The target is bacterial peptide deformylase.

Target sequence: MAILKIAQMGNPVLRRKADPVPVKSIKSPMVQRFIDDLVETMREYHGVGLAAPQVHESLQVLVIEAQENPRYPQVPNIPLTVLINPTVELVSQDMEQDWEGCLSIPDIRGKVPRHREVRVRAYDREGKPLDFSAKDFFARVIQHESDHLQGILFLDRMPRLDTLTYLAEYQRYWVKE

Starting minibinder sequence: NKRKEYIEELENIAEFLKGPGESGKYFNKEAKKFLKELKKEDKELYEEFVKEHKKEIEKLKKQ

This is the structural model for those sequences.
Amino acid sequence: MAILKIAQMGNPVLRRKADPVPVKSIKSPMVQRFIDDLVETMREYHGVGLAAPQVHESLQVLVIEAQENPRYPQVPNIPLTVLINPTVELVSQDMEQDWEGCLSIPDIRGKVPRHREVRVRAYDREGKPLDFSAKDFFARVIQHESDHLQGILFLDRMPRLDTLTYLAEYQRYWVKE
Amino acid sequence: NKRKEYIEELENIAEFLKGPGESGKYFNKEAKKFLKELKKEDKELYEEFVKEHKKEIEKLKKQ
């Protein structure tokens, strides 16, 4: 397994609309190895989500996991979730602002409004169809990661930039117990 | 059989190489590795694939 390099903001790959994975190819050794390496990369950098464009692959693959994460100590647990070719429908009109960070925008945090509930259709890593609803933090992470597949960064979702914060200042003034 | 497994993987490689966007560094490296192995293990199948996918192979070699 390998730790992949993270593409940083300004890299054109982060602004490209990602291509779908051919469904017949999902279970191929190449795709399965890539998913393994994507997961290991997310874990190495303590991310709660990671999308393929963030590792220089313009493909519709994203991974999510939150389990005793030191970067997000107060979030609910999310078991490892792999979404391939996801479609995200915004179900609720309710939006909640909360702090987000991105491995592709190091040391920066910002408050981002996200919909409280989404409906997701995708394939899992076994090539089986998924159709489920997600709420709150899980919905937030799904929206964040699926935006990467559309060439969208969390900065684009901020209505104003006055909460843009360096990590050290975020930890000093905004992180609560 | 081994040749059938090679043909299936070549089909996967062809799908990734034909996309309108640039294939990424990861999948290009994996494709190059597989094609290098195939050339040693089944030169006839390798040559058929390269001939059939000349444009895609030239694109891959530039990366």
């Amino acid at each position: 397994m390998a730790i992949l390099k993270i593409a940083q903001m300004g890299n054109p790959v982060l602004r490209r609309k990602a291509d779908p994975v051919p469904v017949k190819s999902i279970k191929s050794p190449m795709v399965q190895r890539f998913i393994d390496d994507l997961v290991e990369t997310m874990r190495e950098y303590h991310g709660v989500g990671l999308a393929a464009p963030q590792v220089h692959e313009s493909l519709q693959v994203l991974v999510i996991e939150a389990q005793e994460n030191p970067r997000y100590p107060q979030v609910p647990n999310i078991p490892l979730t792999v979404l391939i070719n996801p479609t995200v429908e915004l179900v609720s009109q309710d939006m909640e602002q909360d702090w987000e960070g991105c491995l592709s925008i190091p040391d920066i945090r910002g408050k981002v409004p996200r919909h409280r509930e989404v409906r997701v259709r995708a394939y899992d890593r076994e090539g089986k169809p998924l159709d489920f609803s997600a709420k709150d933090f899980f919905a937030r992470v799904i929206q964040h990661e699926s935006d990467h597949l559309q060439g969208i960064l969390f900065l684009d979702r901020m209505p104003r930039l006055d909460t843009l914060t360096y990590l050290a200042e975020y930890q000093r003034y905004w992180v609560k117990e | 059989n081994k040749r059938k497994e090679y043909i299936e993987e070549l089909e996967n490689i062809a799908e990734f190489l034909k996309g309108p966007g640039e294939s990424g560094k990861y999948f290009n490296k994996e494709a190059k590795k597989f094609l290098k192995e195939l050339k040693k293990e089944d030169k006839e199948l390798y040559e058929e694939f390269v001939k059939e996918h000349k444009k895609e192979i030239e694109k891959l070699k530039k990366q």

Every structure and binding outcome here is a computed prediction; none has been measured.

Step 1 makes the binder substitutions E9D, G24L and E30D, and ranks worse than the starting design, which remains the baseline. D30, in helix 2, keeps the salt bridge to target R33, and position 9 in helix 1 stays peripheral. In the loop, L24 reaches target L59 but loses the glycine's backbone hydrogen bond to E57, and binder F27 also loses contact with E57. A disturbed fit around that residue may be the cost.

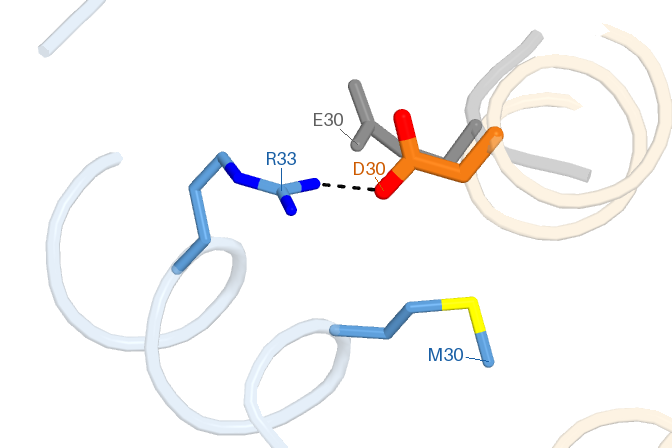
E30D beside target M30 and R33, with the old side chain in gray, the new one in orange and target residues in blue. The close-ups each come from a single predicted structure, whose polar contacts are dashed; the discussion ignores those that don't recur across predictions.

Step 2, F16V with F27I, leaves predicted affinity about the same, and the baseline stands. In helix 1, F16 covers target P22, S25, M30, V31 and L59, whereas valine reaches only M30. In helix 2, I27 keeps target M30, E57 and L59 but gives up V31 and F34. New hydrogen bonds from binder positions 9, 21 and 27, to target M30, D19 and E57 respectively, may offset the smaller hydrophobic footprint.

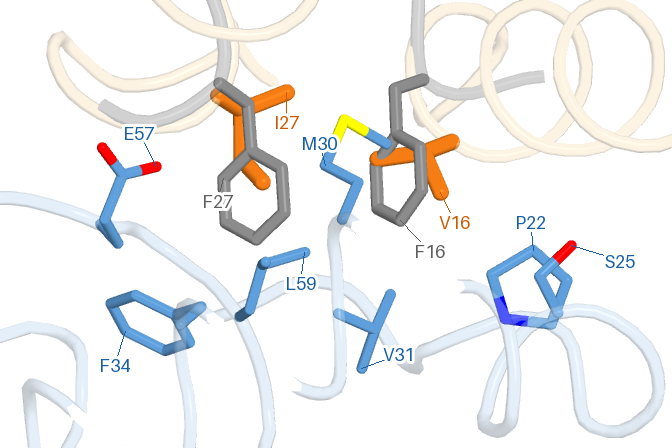
F27I and F16V with target P22, M30, V31, F34 and L59.

In step 3, E9Y, F27S and E30R bring a large predicted loss, and the binder can no longer be placed reliably. Serine removes a ring from the target's hydrophobic patch, while arginine puts a positive charge where E30 paired with target R33. Either could be responsible.

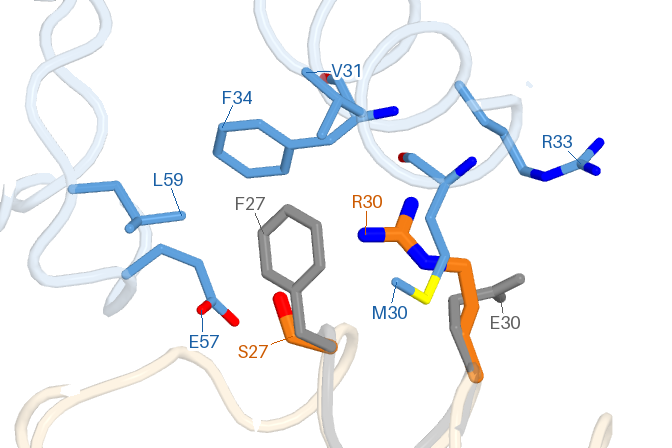
F27S and E30R, laid onto the earlier design's pose, near target M30, R33 and F34.

G24V and F27G, in step 4, rank far worse and leave the binding geometry uncertain. Glycine has no side chain to replace F27 against target M30, V31, F34 and L59, and it tends to destabilize helices. Valine may also strain the loop backbone that bonds to target E57.

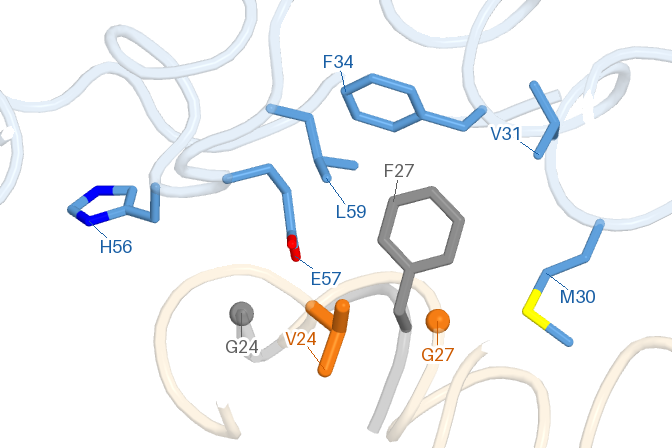
F27G and G24V near target V31, F34, E57 and L59.

Step 5 combines E9T, E30K and A31G and is expected to reduce affinity sharply. No dependable complex emerges. Lysine reverses the charge facing target R33, and glycine may loosen helix 2 where A31 grazed target M30.

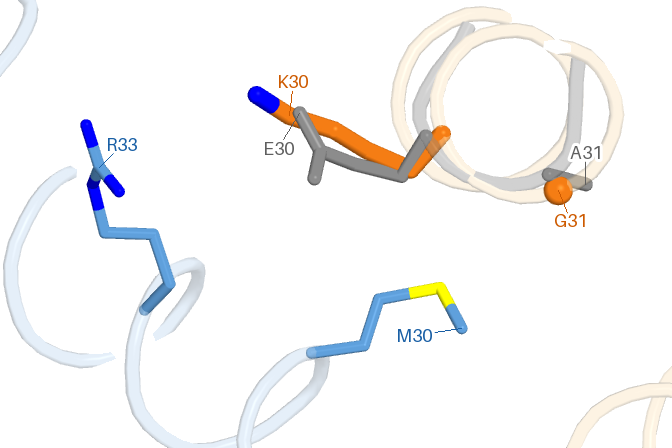
E30K and A31G beside target M30 and R33.

Step 6, with E15Q, K25M and E30D, is a predicted loss. Q15 keeps target P22 and adds K24, M25 retains the backbone bond to target E57, and D30 still pairs with target R33. These contacts do not explain the result.

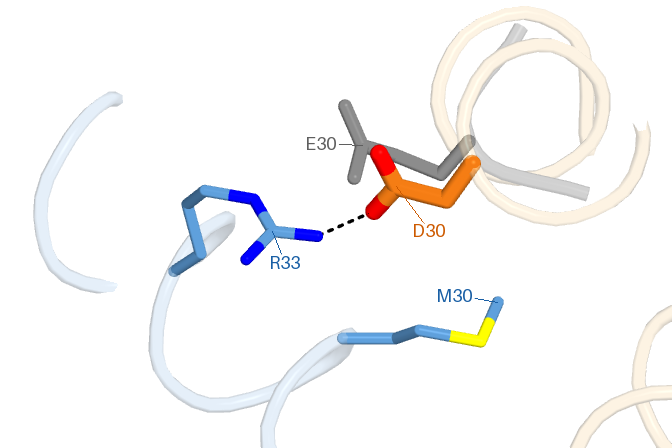
E30D with target M30 and R33.

With E9F, F16Q and E30A, step 7 ranks worse, and its placement on the target is unreliable. Glutamine puts a polar amide where F16 lay against target V31 and L59, and alanine cannot form the salt bridge to target R33. Both plausibly contribute.

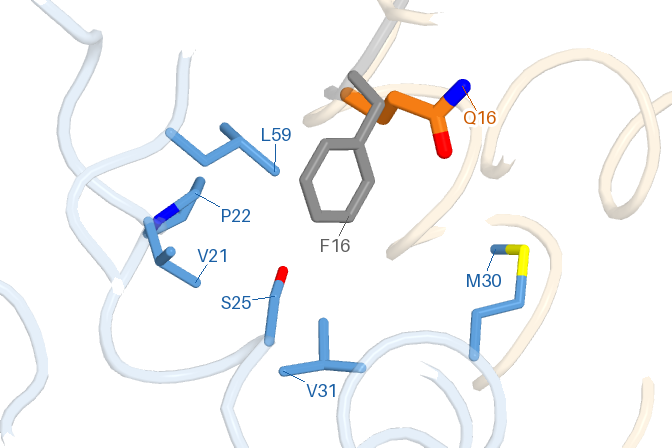
F16Q near target P22, M30, V31 and L59.

Step 8 introduces I13M and F16K in helix 1 and is expected to reduce affinity. M13, like the isoleucine, only brushes target M30. K16 abandons the ring's broad contact for a slight touch on target L59, and binder N12 loses its hydrogen bond to target S25. New contacts from the binder's E9 and F34 to target M30 apparently do not compensate.

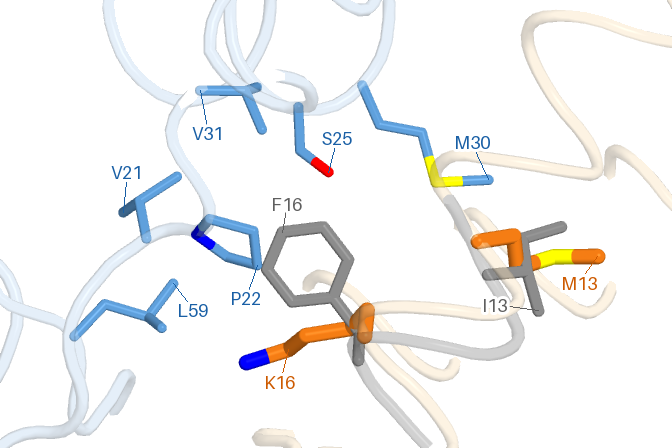
F16K and I13M near target P22, S25, M30, V31 and L59.

N12E and Y26S give a large predicted loss in step 9, with no trustworthy binding mode. Y26, in helix 2, lay against target L4, F34, D37 and E57, with hydrogen bonds that include D37 and the backbone of R33 and F34. Serine is probably too short to fill that space. N12E also alters the hydrogen-bonding partner of target S25.

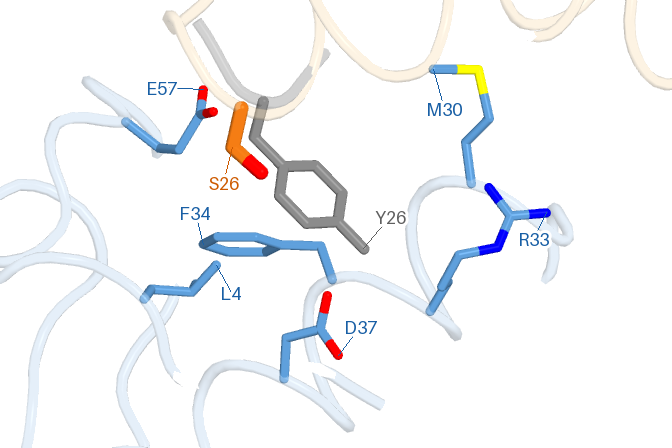
Y26S near target L4, R33, F34, D37 and E57.

Step 10 pairs G21N with Y26F, ranks better and becomes the baseline. G21 had no lasting contact, whereas N21 reaches from the loop to hydrogen-bond with target D19, S58 and the backbone of K17. F26 loses the tyrosine's links to target L4 and D37 and its bonds to the R33 and F34 backbone, but rests against R33, F34 and E57. Binder F27 gains a backbone bond to target E57. The asparagine's polar network is a likely source of the gain, although the two substitutions are not tested separately.

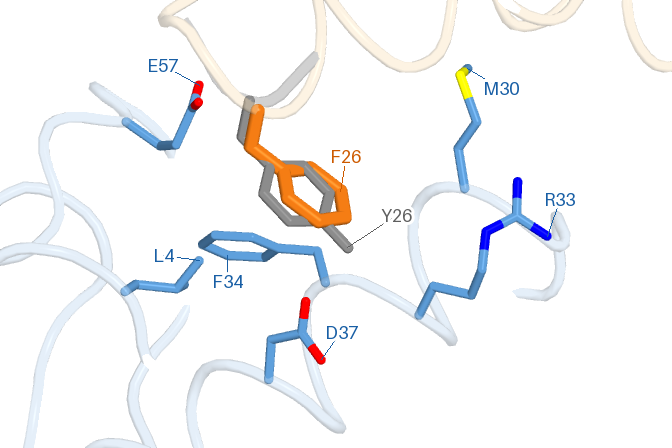
Y26F with target L4, R33, F34, D37 and E57.

Step 11 makes F16V, P20H and F27M and ranks worse than this new baseline. M27 preserves most of the phenylalanine's contacts, and H20 trades packing against target D19 for a backbone bond to it. V16 again reaches only target M30. Because F16V was tolerated in step 2, its effect may depend on the accompanying residues, and losing the loop's rigid proline could matter too.

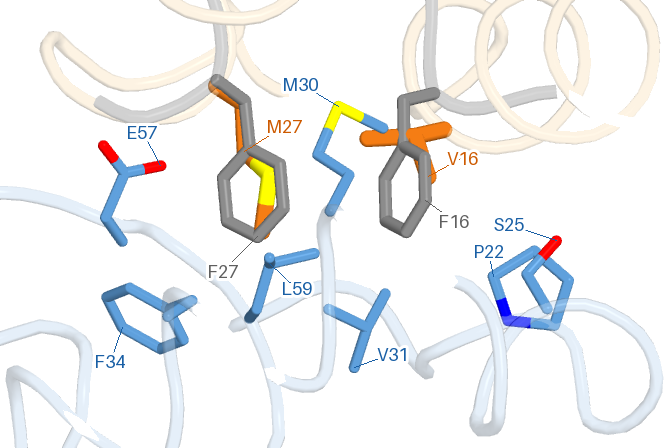
F27M and F16V with target P22, M30, V31, F34 and L59.

For step 12, F16V, G24N and F27Y are expected to reduce affinity greatly, and the prediction finds no convincing pose. Tyrosine brings a hydroxyl to a largely nonpolar patch just as position 16 shrinks. Asparagine also replaces the flexible glycine beside target E57.

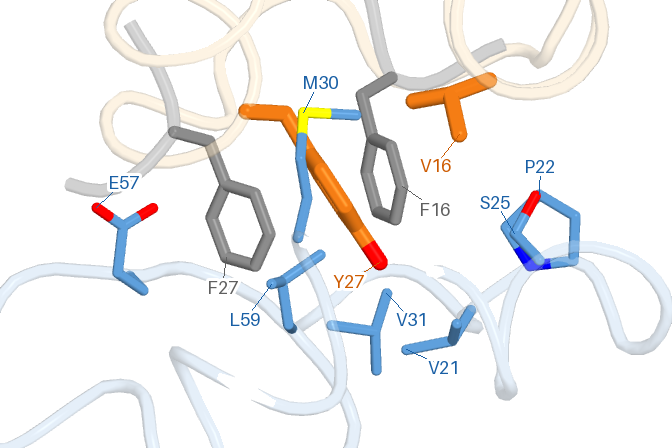
F27Y and F16V near target M30, V31, E57 and L59.

Step 13 brings G19L, K25P and I57V, a large predicted gain, and all are carried forward. In the loop, L19 rests against target D19, which glycine only grazed. P25 gives up the lysine's backbone bond to target E57 but contacts H56, and binder E15 now reaches target K24. Proline suits the first turn of a helix and may steady the start of helix 2, so added rigidity could be helping alongside packing. V57, in helix 4, makes no sustained target contact.

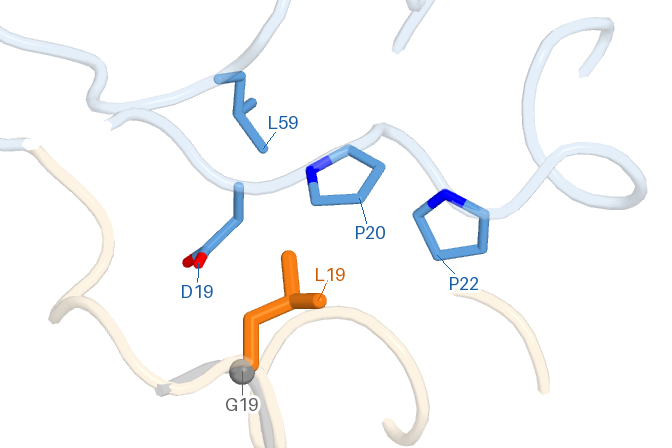
G19L with target D19, P20, P22 and L59.

N12F, F16W and F27Y rank far worse in step 14. F12 spreads onto target M30 and V31 but loses the hydrogen bond to S25. W16 retains only target L59, and Y27 loses target V31, F34 and L59. The larger side chains seem to fit the patch less closely than the original phenylalanines.

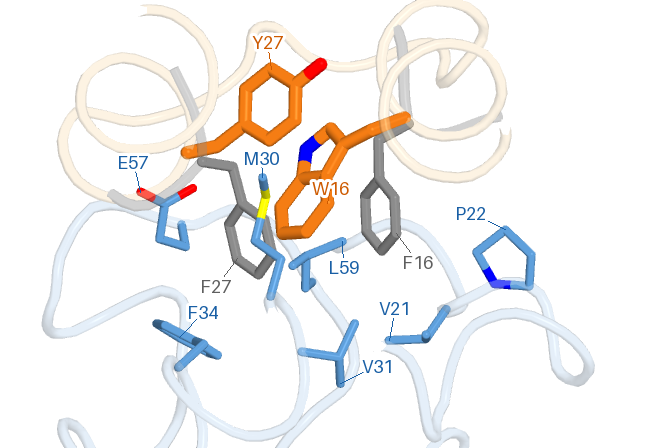
F27Y and F16W with target M30, V31, F34 and L59.

Step 15, with Y6D, S23V and N28A, is expected to enhance affinity and sets a new baseline. Positions 6 and 28 stay clear of the target, and V23 in the loop only skims target E57, as serine did. The contacts offer no explanation, though alanine's helix preference might stabilize helix 2.

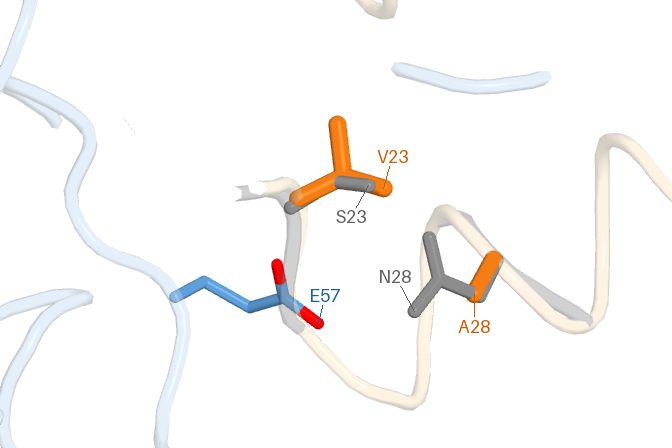
S23V and N28A with target E57.

Step 16 tries N12T and E48K with essentially no predicted change, so neither is kept. T12 preserves the hydrogen bond to target S25 and contact with S28, while position 48 in helix 3 stays off the interface. Binder E9 gains contact and a hydrogen bond with target M30 as binder F16 loses target S25 and M30, perhaps an even trade.

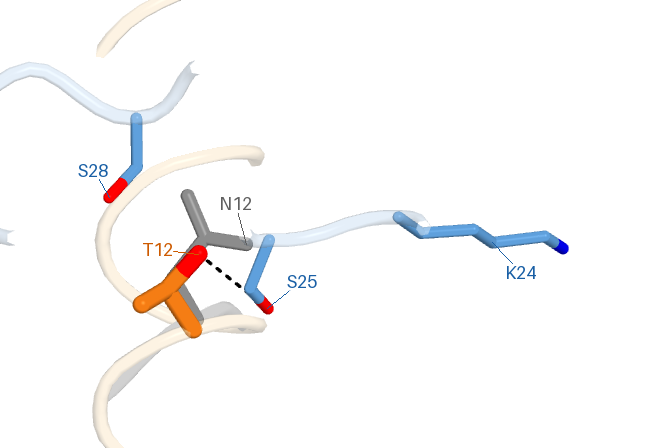
N12T with target K24, S25 and S28.

In step 17, F16Y, F26E and F27P produce a large predicted loss and an unresolved binding mode. All three interface phenylalanines change at once. E26 puts a negative charge near target E57, P27 removes a ring and the backbone NH available for hydrogen bonding, and Y16 adds polarity to the hydrophobic patch.

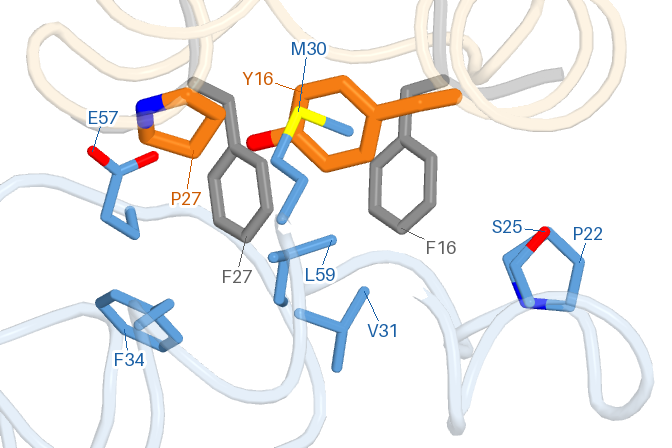
F16Y and F27P near target P22, M30, V31, F34 and L59.

Step 18, with E8K, E9R and N12S, ranks about level with the baseline and is not adopted. Position 8 remains off the interface, and R9 only grazes target P29, which may be why both charge reversals are tolerated. S12 packs less than asparagine but keeps the hydrogen bond to target S25, and binder E15 adds another to that residue.

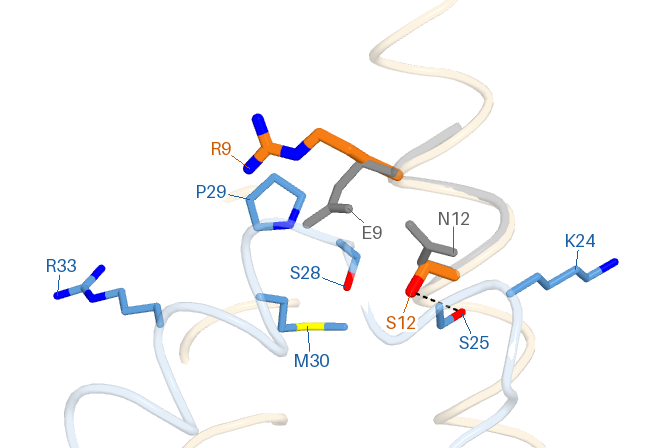
N12S and E9R with target S25, S28, P29 and M30.

The best design is the one from step 15. It carries Y6D, G19L, G21N, S23V, K25P, Y26F, N28A and I57V, ranks far better than the start and has a confidently predicted interface.

Final sequence: NKRKEDIEELENIAEFLKLPNEVGPFFAKEAKKFLKELKKEDKELYEEFVKEHKKEVEKLKKQ

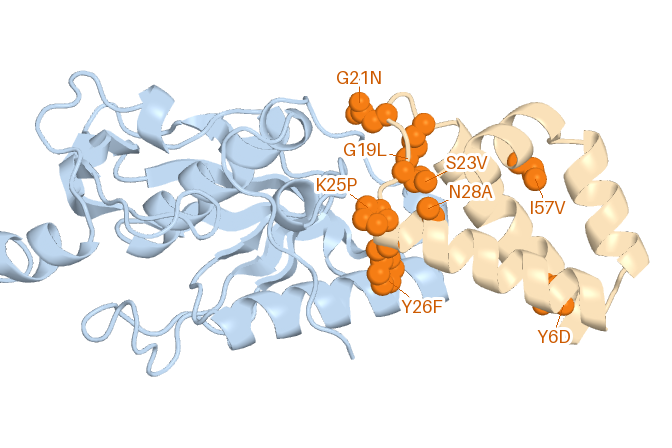
The final complex, with the target in pale blue, the binder in pale orange and side chains that differ from the start as orange spheres.

For this target, the predictions favor nonpolar side chains at binder positions 16 and 27, covering target P22, M30, V31, F34 and L59. Phenylalanine gives the broadest coverage, although valine and isoleucine together are tolerated in one setting. An aromatic ring at 26 suits target R33, F34 and E57, and the tyrosine hydroxyl appears dispensable. Around this core, the favored design has a small hydrogen-bonding residue at 12 for target S25 and glutamate at 30 for target R33. Its loop offers leucine at 19 against target D19, asparagine at 21 for target K17, D19 and S58, and glycine at 24 for a backbone bond to target E57, followed by proline at 25 against target H56.

The predictions disfavor variants with polar, charged or oversized residues at 16 and 27, glycine or proline at 27, no ring at 26, or any tested replacement of G24 or E30. Since every step changes several residues, these preferences are inferred from combinations.